Biochemist: The target is a bacterial uroporphyrin-III C-methyltransferase: MSDIRIKRIYEPASDDDGTRVLVDRLWPRGMRKEDAKLSLWMKEIAPSNELRKQFSHMPSRFADFTGHYHQELSANPDAVARMKELMAKGRVTLLYAAHDTEHNHALVLADYLHSH

The starting binder is a nanobody: EVQLVESGGGLVQPGGSLRLSCAASGRIVIISTMAWYRQAPGKGRELVAGITSGGSTKYADSVKGRFTISRDNAKNTLYLQMNSLRPEDTAVYYCAAKVLRPEPGSGYIWTYKDYWGQGTLVTVSS

Co-folded model of the target and the binder:
Amino acid sequence: MSDIRIKRIYEPASDDDGTRVLVDRLWPRGMRKEDAKLSLWMKEIAPSNELRKQFSHMPSRFADFTGHYHQELSANPDAVARMKELMAKGRVTLLYAAHDTEHNHALVLADYLHSH
Amino acid sequence: EVQLVESGGGLVQPGGSLRLSCAASGRIVIISTMAWYRQAPGKGRELVAGITSGGSTKYADSVKGRFTISRDNAKNTLYLQMNSLRPEDTAVYYCAAKVLRPEPGSGYIWTYKDYWGQGTLVTVSS
């Protein structure tokens, strides 16, 4: 089955990361492209700009964010299918920039991919 | 550490009902999928029913219409309502869960791990 890892992009890249996919819509501040060691930047799977702004990384809003992001993902089957193709080839590491490691969209995306 | 504990097994006559429960405990952030498997004597472990965090379900053909899987996400508890039980349903029933949790010693790496319960025996016999 899928072997998915979720990791902040600012953590060092590892040979164990497999396919490294950035799932943020905006490029991470302070990150040089050559240092990111990305396999793919799939910004189309990230939350919309509107949803990102509404969430504003506030833990109290995470439940509402999760529901809305699930709706956006269900309406974006091409991006989801593309991600599942990568997962079929081996480990995929979802990369994100947000500071909060417990309330971020990468965790929601990983759950969506395992549940659908 | 995450633990899964099953309960509700027992001896029941053919045609009877049982309700299995599986409680998940420990440091749990997201439980993606949960499932019931069973293993009859001398046979391999087989999927009985599965349910996603969003409520989508899947059943083995042999139990469709008789068994109902459900979960209570607030309590991290999985259920299996078993009706119209047959001798062929006799098995040890196992709870399984795929849990997203942080790796020890790495603060920022999250991975899935599969967890299994110890099993609960269901015997259907007259």

How does it sit on the target?

Structural biologist: All structures and outcomes here are computed predictions, with no laboratory measurement behind them. Numbering is sequential along each chain, rather than by an antibody scheme.

In the binder's CDR3 loop, Trp110 makes a backbone-to-backbone hydrogen bond with target Ile6, hydrogen-bonds to the backbone of target Thr101, and packs against both, plus target Glu102 and Leu107. Binder Leu100 also covers Ile6 and Leu107. Binder Tyr108 and Ile109 meet target Glu11 and Arg5, respectively.

Along a target helix, binder Ile30 rests on Leu107 and Asp111, binder Thr52 on Ser115, and binder Lys98 and Tyr112 on His114. That tyrosine also hydrogen-bonds to the helix backbone. Binder Ser53 hydrogen-bonds to target Asp111, and binder Arg27 forms a salt bridge with target Glu102.

Biochemist: Each step is compared with the template, the best design so far. What does S53Q do?

Structural biologist: The modelled interface deteriorates. Binder Ser53, in CDR2, reaches target Asp111 with a short side chain. Glutamine can hydrogen-bond too, but may be too long for that spacing. The variant has no reliable pose to check this against.

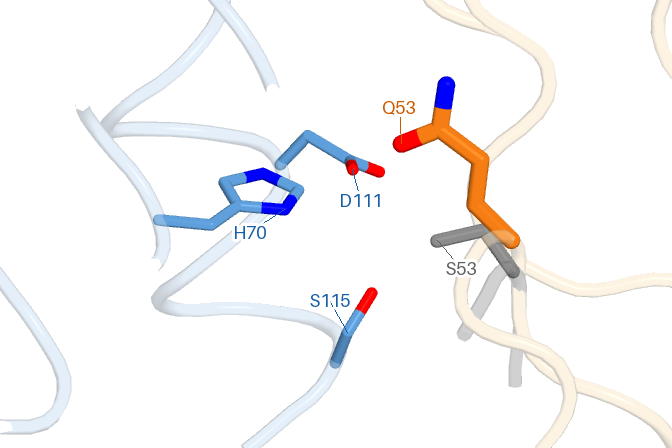
S53Q near target His70, Asp111 and Ser115, with the old side chain gray, the new one orange and target residues blue. The close-ups each come from a single predicted structure, whose polar contacts are dashed; the text goes by what most predictions agree on, which may be fewer bonds.

Biochemist: What about S32G, in CDR1?

Structural biologist: It leaves the modelled interface about the same, so the template stays. Binder Ser32 only grazes target Asp111, His114 and Ser115, and glycine still brushes Asp111. The hydroxyl seems to contribute little in this design.

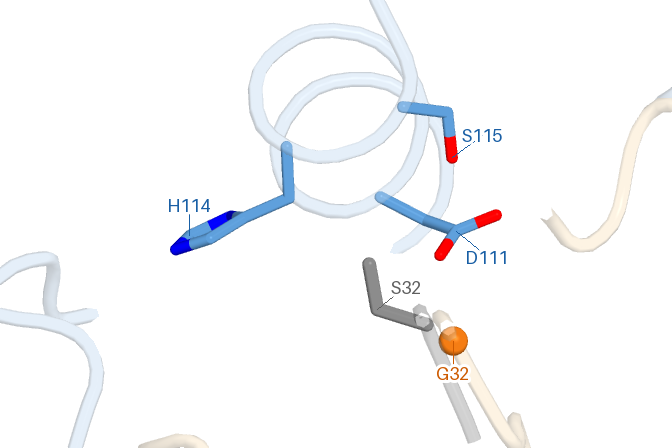
S32G beside target Asp111, His114 and Ser115.

Biochemist: And T111D, in CDR3?

Structural biologist: With that mutation, the modelled interface deteriorates. Binder Thr111 lightly touches Ile4 and Arg5 on a target strand. Aspartate might be expected to pair with the arginine, yet the variant cannot be placed with confidence. Perhaps the branched threonine helps keep the backbone extended next to binder Trp110.

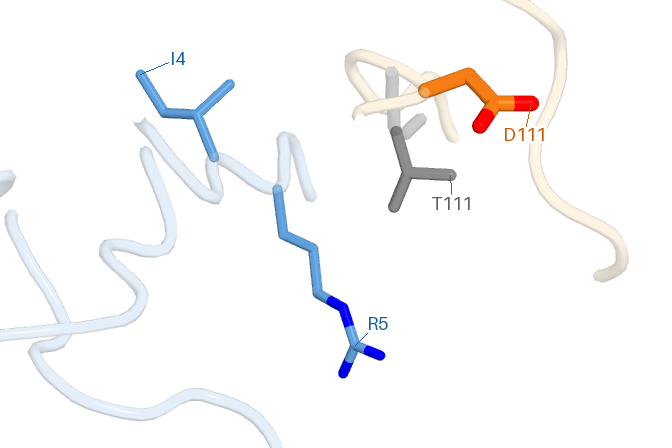
T111D laid onto the template's pose, near target Ile4 and Arg5.

Biochemist: How does S32R fare?

Structural biologist: The modelled interface deteriorates, and the serine's light contacts give way to an uncertain pose. Arginine would complement the charge of target Asp111, but there may be too little room for it against the helix.

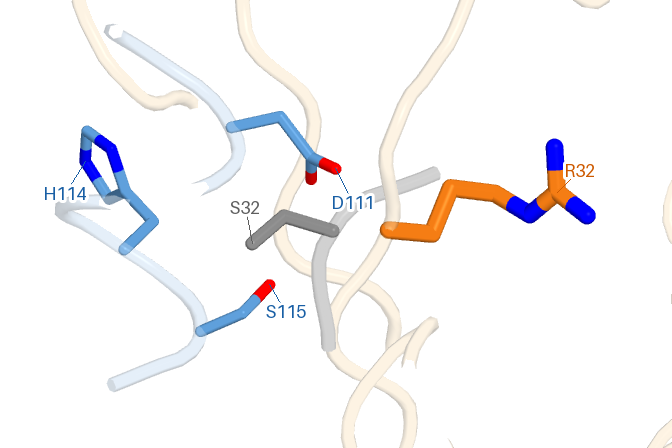
S32R laid onto the template's pose, by target Asp111, His114 and Ser115.

Biochemist: And S32Y?

Structural biologist: Again the modelled interface deteriorates. An aromatic ring could in principle stack on target His114, which serine only skims, but no dependable arrangement emerges. Bulk is a plausible problem here too.

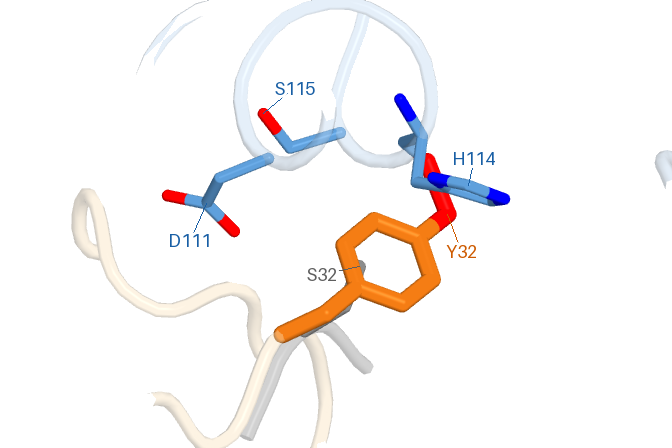
S32Y with target Asp111, His114 and Ser115.

Biochemist: What happens with S32D?

Structural biologist: The modelled interface deteriorates here as well, with no settled pose. Aspartate would bring a negative charge close to target Asp111. Since glycine is tolerated while arginine, tyrosine and aspartate are not, I infer that binder position 32 needs to stay small.

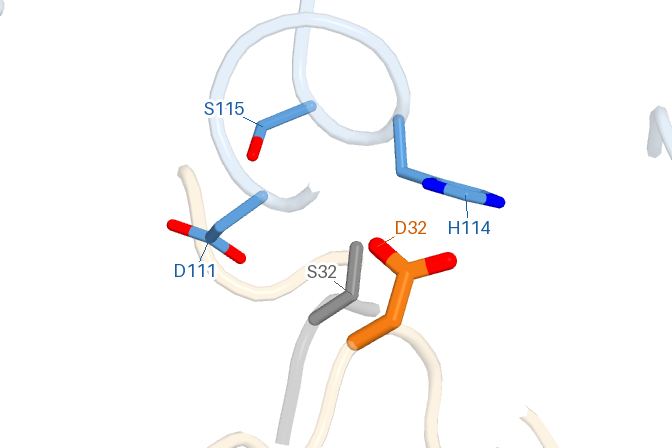
S32D next to target Asp111, His114 and Ser115.

Biochemist: The next step combines S32R/Y108D/T111S. What is the result?

Structural biologist: Together they make the modelled interface deteriorate, and the binder's placement becomes unclear. Y108D puts an acid where a ring lay against target Glu11, and T111S removes a methyl near target Ile4 and Arg5. But S32R is unfavorable alone, so this says little about the other two.

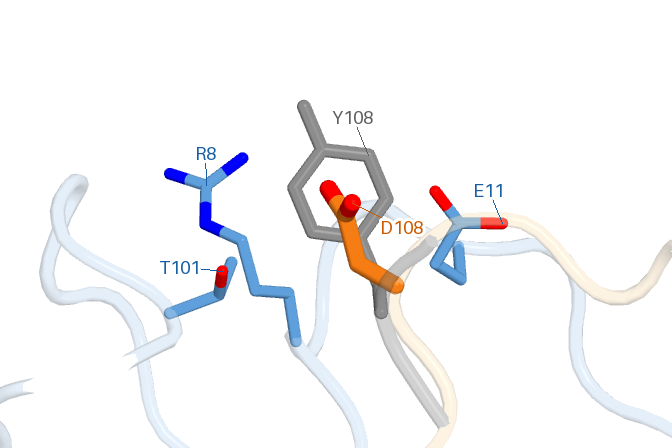
Y108D near target Arg8, Glu11 and Thr101.

Biochemist: And R27M/T52A/Y108W?

Structural biologist: The modelled interface deteriorates. Methionine cannot keep the salt bridge to target Glu102, alanine offers less surface to target Ser115, and tryptophan enlarges the ring beside target Glu11. There is no trustworthy pose, and the three effects cannot be separated.

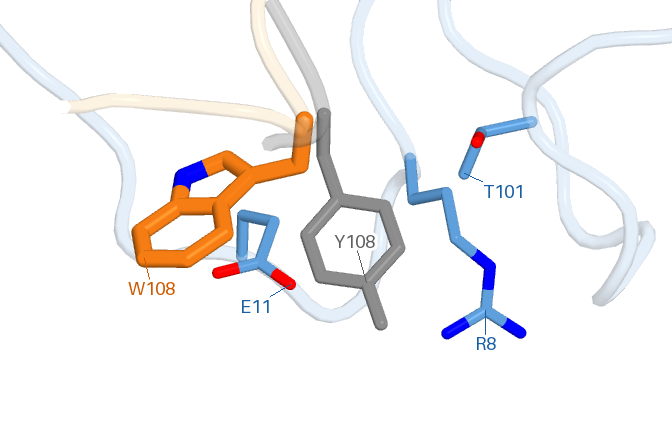
Y108W near target Arg8, Glu11 and Thr101.

Biochemist: What does G54A do, in CDR2?

Structural biologist: The modelled interface improves, and G54A enters the template. Binder Gly54 has no consistent partner, whereas alanine just reaches target Ser115 and His116, at the end of the helix. The methyl may fill a little space or restrain a flexible loop.

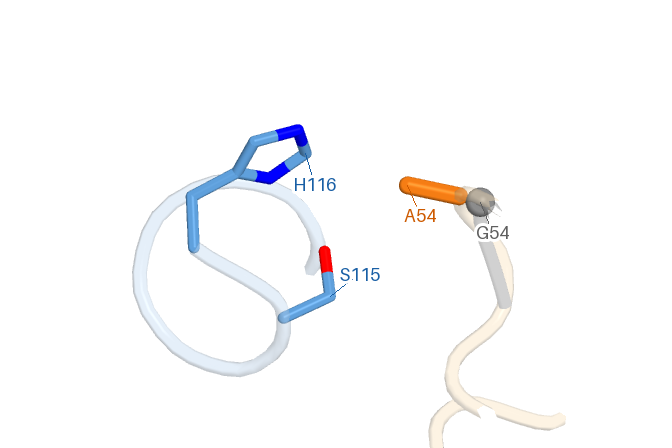
G54A beside target Ser115 and His116.

Biochemist: On that template, what about S53I/L100I/Y108F?

Structural biologist: This time the modelled interface deteriorates, and the pose shifts. Binder Ile53 loses the hydrogen bond to target Asp111 and only brushes target Thr66. Binder Ile100 still covers target Ile6 and Leu107, and binder Phe108 still meets target Glu11.

Elsewhere, binder Ile30 moves from target Asp111 to Phe62, while binder Val29 and Ser32 settle against target Glu102 and Asp111, respectively. Binder Thr52 leaves target Ser115, and binder Trp110 loses its bond to the backbone of target Thr101. I suspect the missing serine hydroxyl, though this step doesn't isolate it.

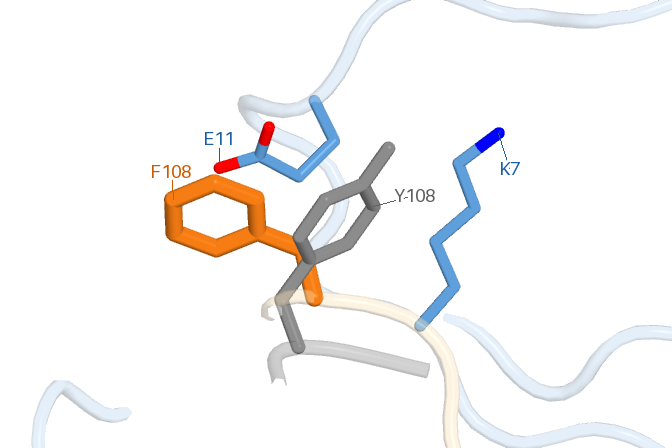
Y108F with target Lys7 and Glu11.

Biochemist: What does Y108N do by itself?

Structural biologist: The modelled interface is essentially unchanged, so the template keeps its tyrosine. The ring's packing against target Glu11 is replaced by glancing contacts with target Ile6, Lys7, Glu11 and Thr101. An aromatic side chain appears dispensable here.

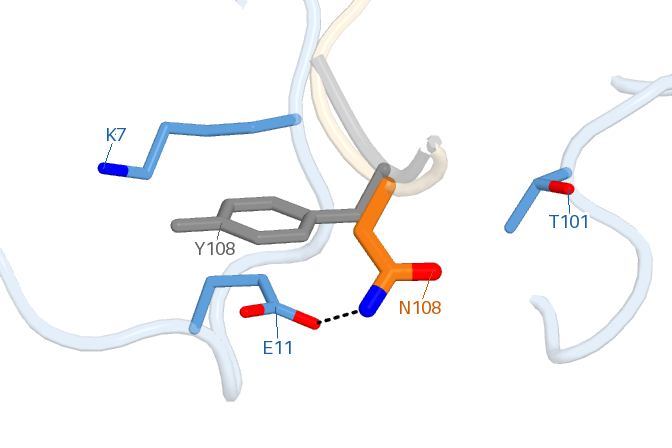
Y108N among target Lys7, Glu11 and Thr101.

Biochemist: And T52V, in CDR2?

Structural biologist: With valine, the modelled interface improves, making the template G54A/T52V. A methyl replaces the hydroxyl in a side chain of similar shape, and both residues lie against target Ser115. Binder Tyr112 loses its hydrogen bond to the backbone of target Asp111, so the contacts don't explain the gain.

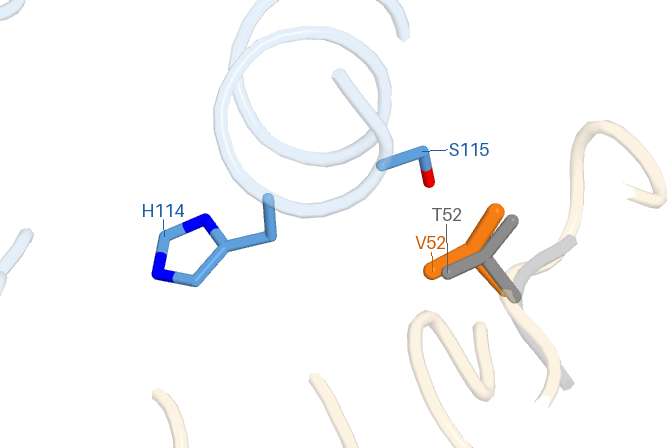
T52V beside target His114 and Ser115.

Biochemist: How about E103S, in CDR3?

Structural biologist: The modelled interface deteriorates sharply. Binder Glu103 only skims target Arg5, and serine has no lasting contact at all. Binder Tyr108, which rests on target Thr101 in this template, loses that contact too. These changes look small for so large an effect. The glutamate may attract the arginine at a distance or help shape the loop.

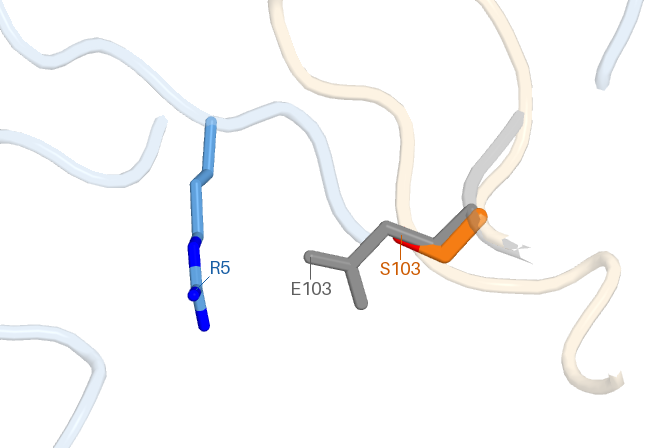
E103S near target Arg5.

Biochemist: What comes of K98R/L100D/W110S?

Structural biologist: The modelled interface deteriorates greatly, leaving no credible pose. Binder Lys98 only grazes target Met1 in this template, and arginine keeps its charge. The other mutations take two large hydrophobic side chains off target Ile6 and Leu107, substituting an acid and a small polar group. Stripping that patch is the likely cause, though no mutation can be blamed individually.

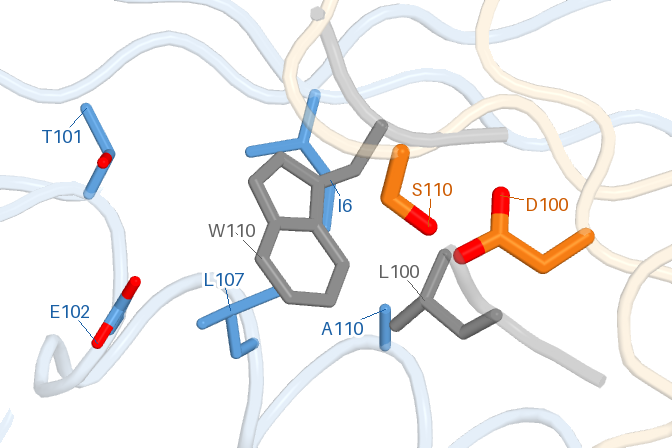
W110S and L100D with target Ile6, Thr101, Glu102, Leu107 and Ala110.

Biochemist: And T33K/V52T/Y108N?

Structural biologist: The modelled interface improves, and all three are carried forward. In CDR1, binder Lys33 lies against target His114, which threonine hardly reaches. The restored binder Thr52 keeps the packing on target Ser115 and adds a hydrogen bond to its backbone. Binder Asn108 rests on target Thr101, as the tyrosine does before it, and binder Ala54 now sits firmly against target Ser115 and His116.

Lysine's reach is a tempting explanation, since Y108N alone is neutral and valine beats threonine in an earlier template. Still, the mutations may depend on one another, so the credit belongs to the set.

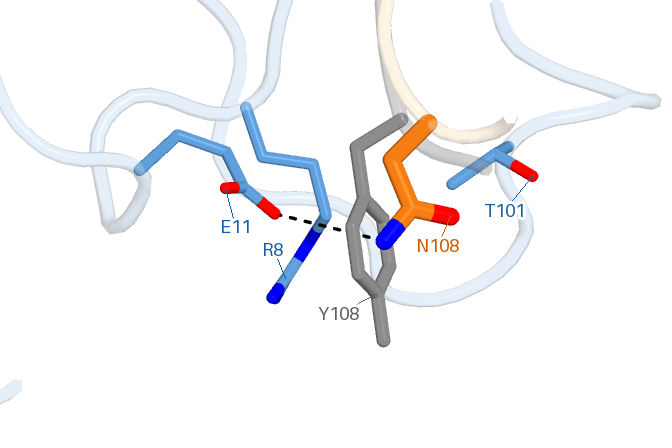
Y108N near target Arg8, Glu11 and Thr101.

Biochemist: What does I30L/S53Y/S56G do from there?

Structural biologist: At this step the modelled interface deteriorates. Binder Leu30 makes less contact with target Asp111 than isoleucine does. Binder Tyr53 leans on target Thr66 and Asp111 without the serine's hydrogen bond, and binder Gly56 gives up a faint contact with target Ser115.

Binder Lys33 trades its packing on target His114 for a bond to that residue's backbone, while binder Lys98 gains packing there and binder Val29 meets target Leu107. Target Ser115 loses both the bond from binder Thr52 and the packing from binder Ala54. The new contacts apparently don't compensate for those lost along the helix.

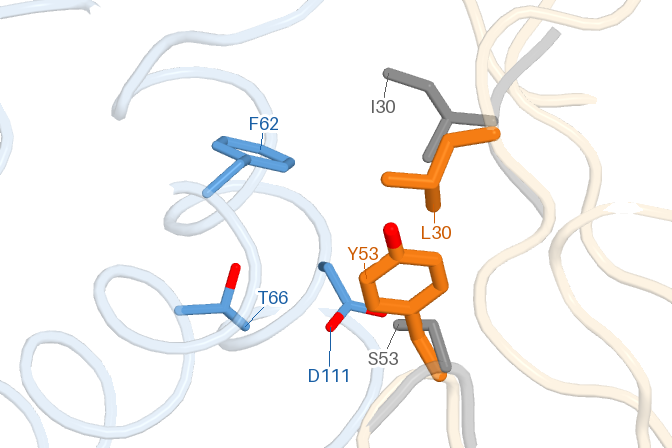
S53Y and I30L near target Phe62, Thr66 and Asp111, with the old binder laid onto the new pose.

Biochemist: And T52I?

Structural biologist: With isoleucine, the modelled interface deteriorates. It still touches target Ser115 but has no hydroxyl for the backbone hydrogen bond. Binder Ser53 gains a bond to that serine, while binder Lys33 loses its packing on target His114. Valine also lacks the hydroxyl and is favorable earlier, so the extra bulk may be the trouble.

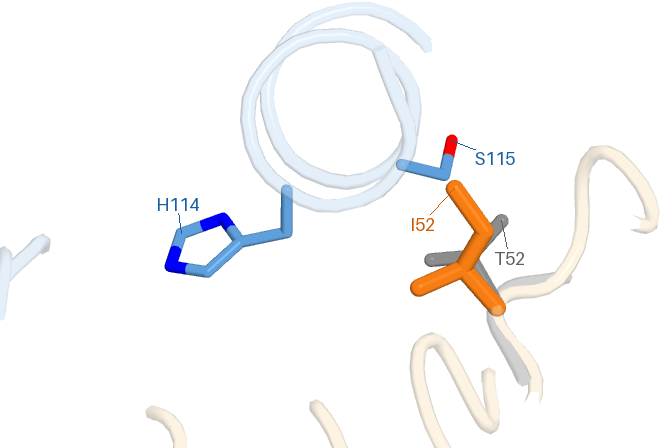
T52I beside target His114 and Ser115.

Biochemist: Which design comes out best overall?

Structural biologist: The one carrying T33K/G54A/Y108N relative to the start, with binder position 52 back at threonine: EVQLVESGGGLVQPGGSLRLSCAASGRIVIISKMAWYRQAPGKGRELVAGITSAGSTKYADSVKGRFTISRDNAKNTLYLQMNSLRPEDTAVYYCAAKVLRPEPGSGNIWTYKDYWGQGTLVTVSS

Its modelled interface improves greatly over the starting design's and is predicted with confidence, though whether it really binds is unknown.

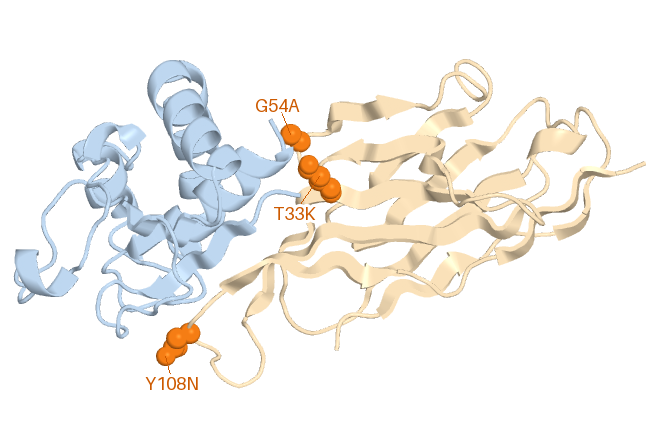
The final complex, with the target pale blue, the binder pale orange and the T33K/G54A/Y108N side chains as orange spheres.

Biochemist: So what does this target want from a binder?

Structural biologist: The predictions favor hydrophobic cover over target Ile6 and Leu107, supplied by binder Leu100 and Trp110, with the tryptophan's backbone paired to the target strand. Binder Ile109, Thr111 and Tyr112 extend the contact along that strand, and the tyrosine also bonds to target Ala110 and His114.

Along the helix, they favor short hydrogen-bonding side chains at binder positions 32 and 53, facing target Asp111 alongside binder Ile30. Near target Ser115, they favor threonine or valine at binder position 52, depending on context, and alanine at 54. The best design also lays binder Lys33 against target His114 and keeps two charged residues: binder Arg27, paired with target Glu102, and binder Glu103, which seems to matter despite its sparse contact. Binder position 108 accepts tyrosine or asparagine.

They disfavor bulk or charge at binder position 32, larger residues at 53, isoleucine at 52, serine at 103, aspartate at 111 and, judging from a combined change, polar replacements at 100 and 110.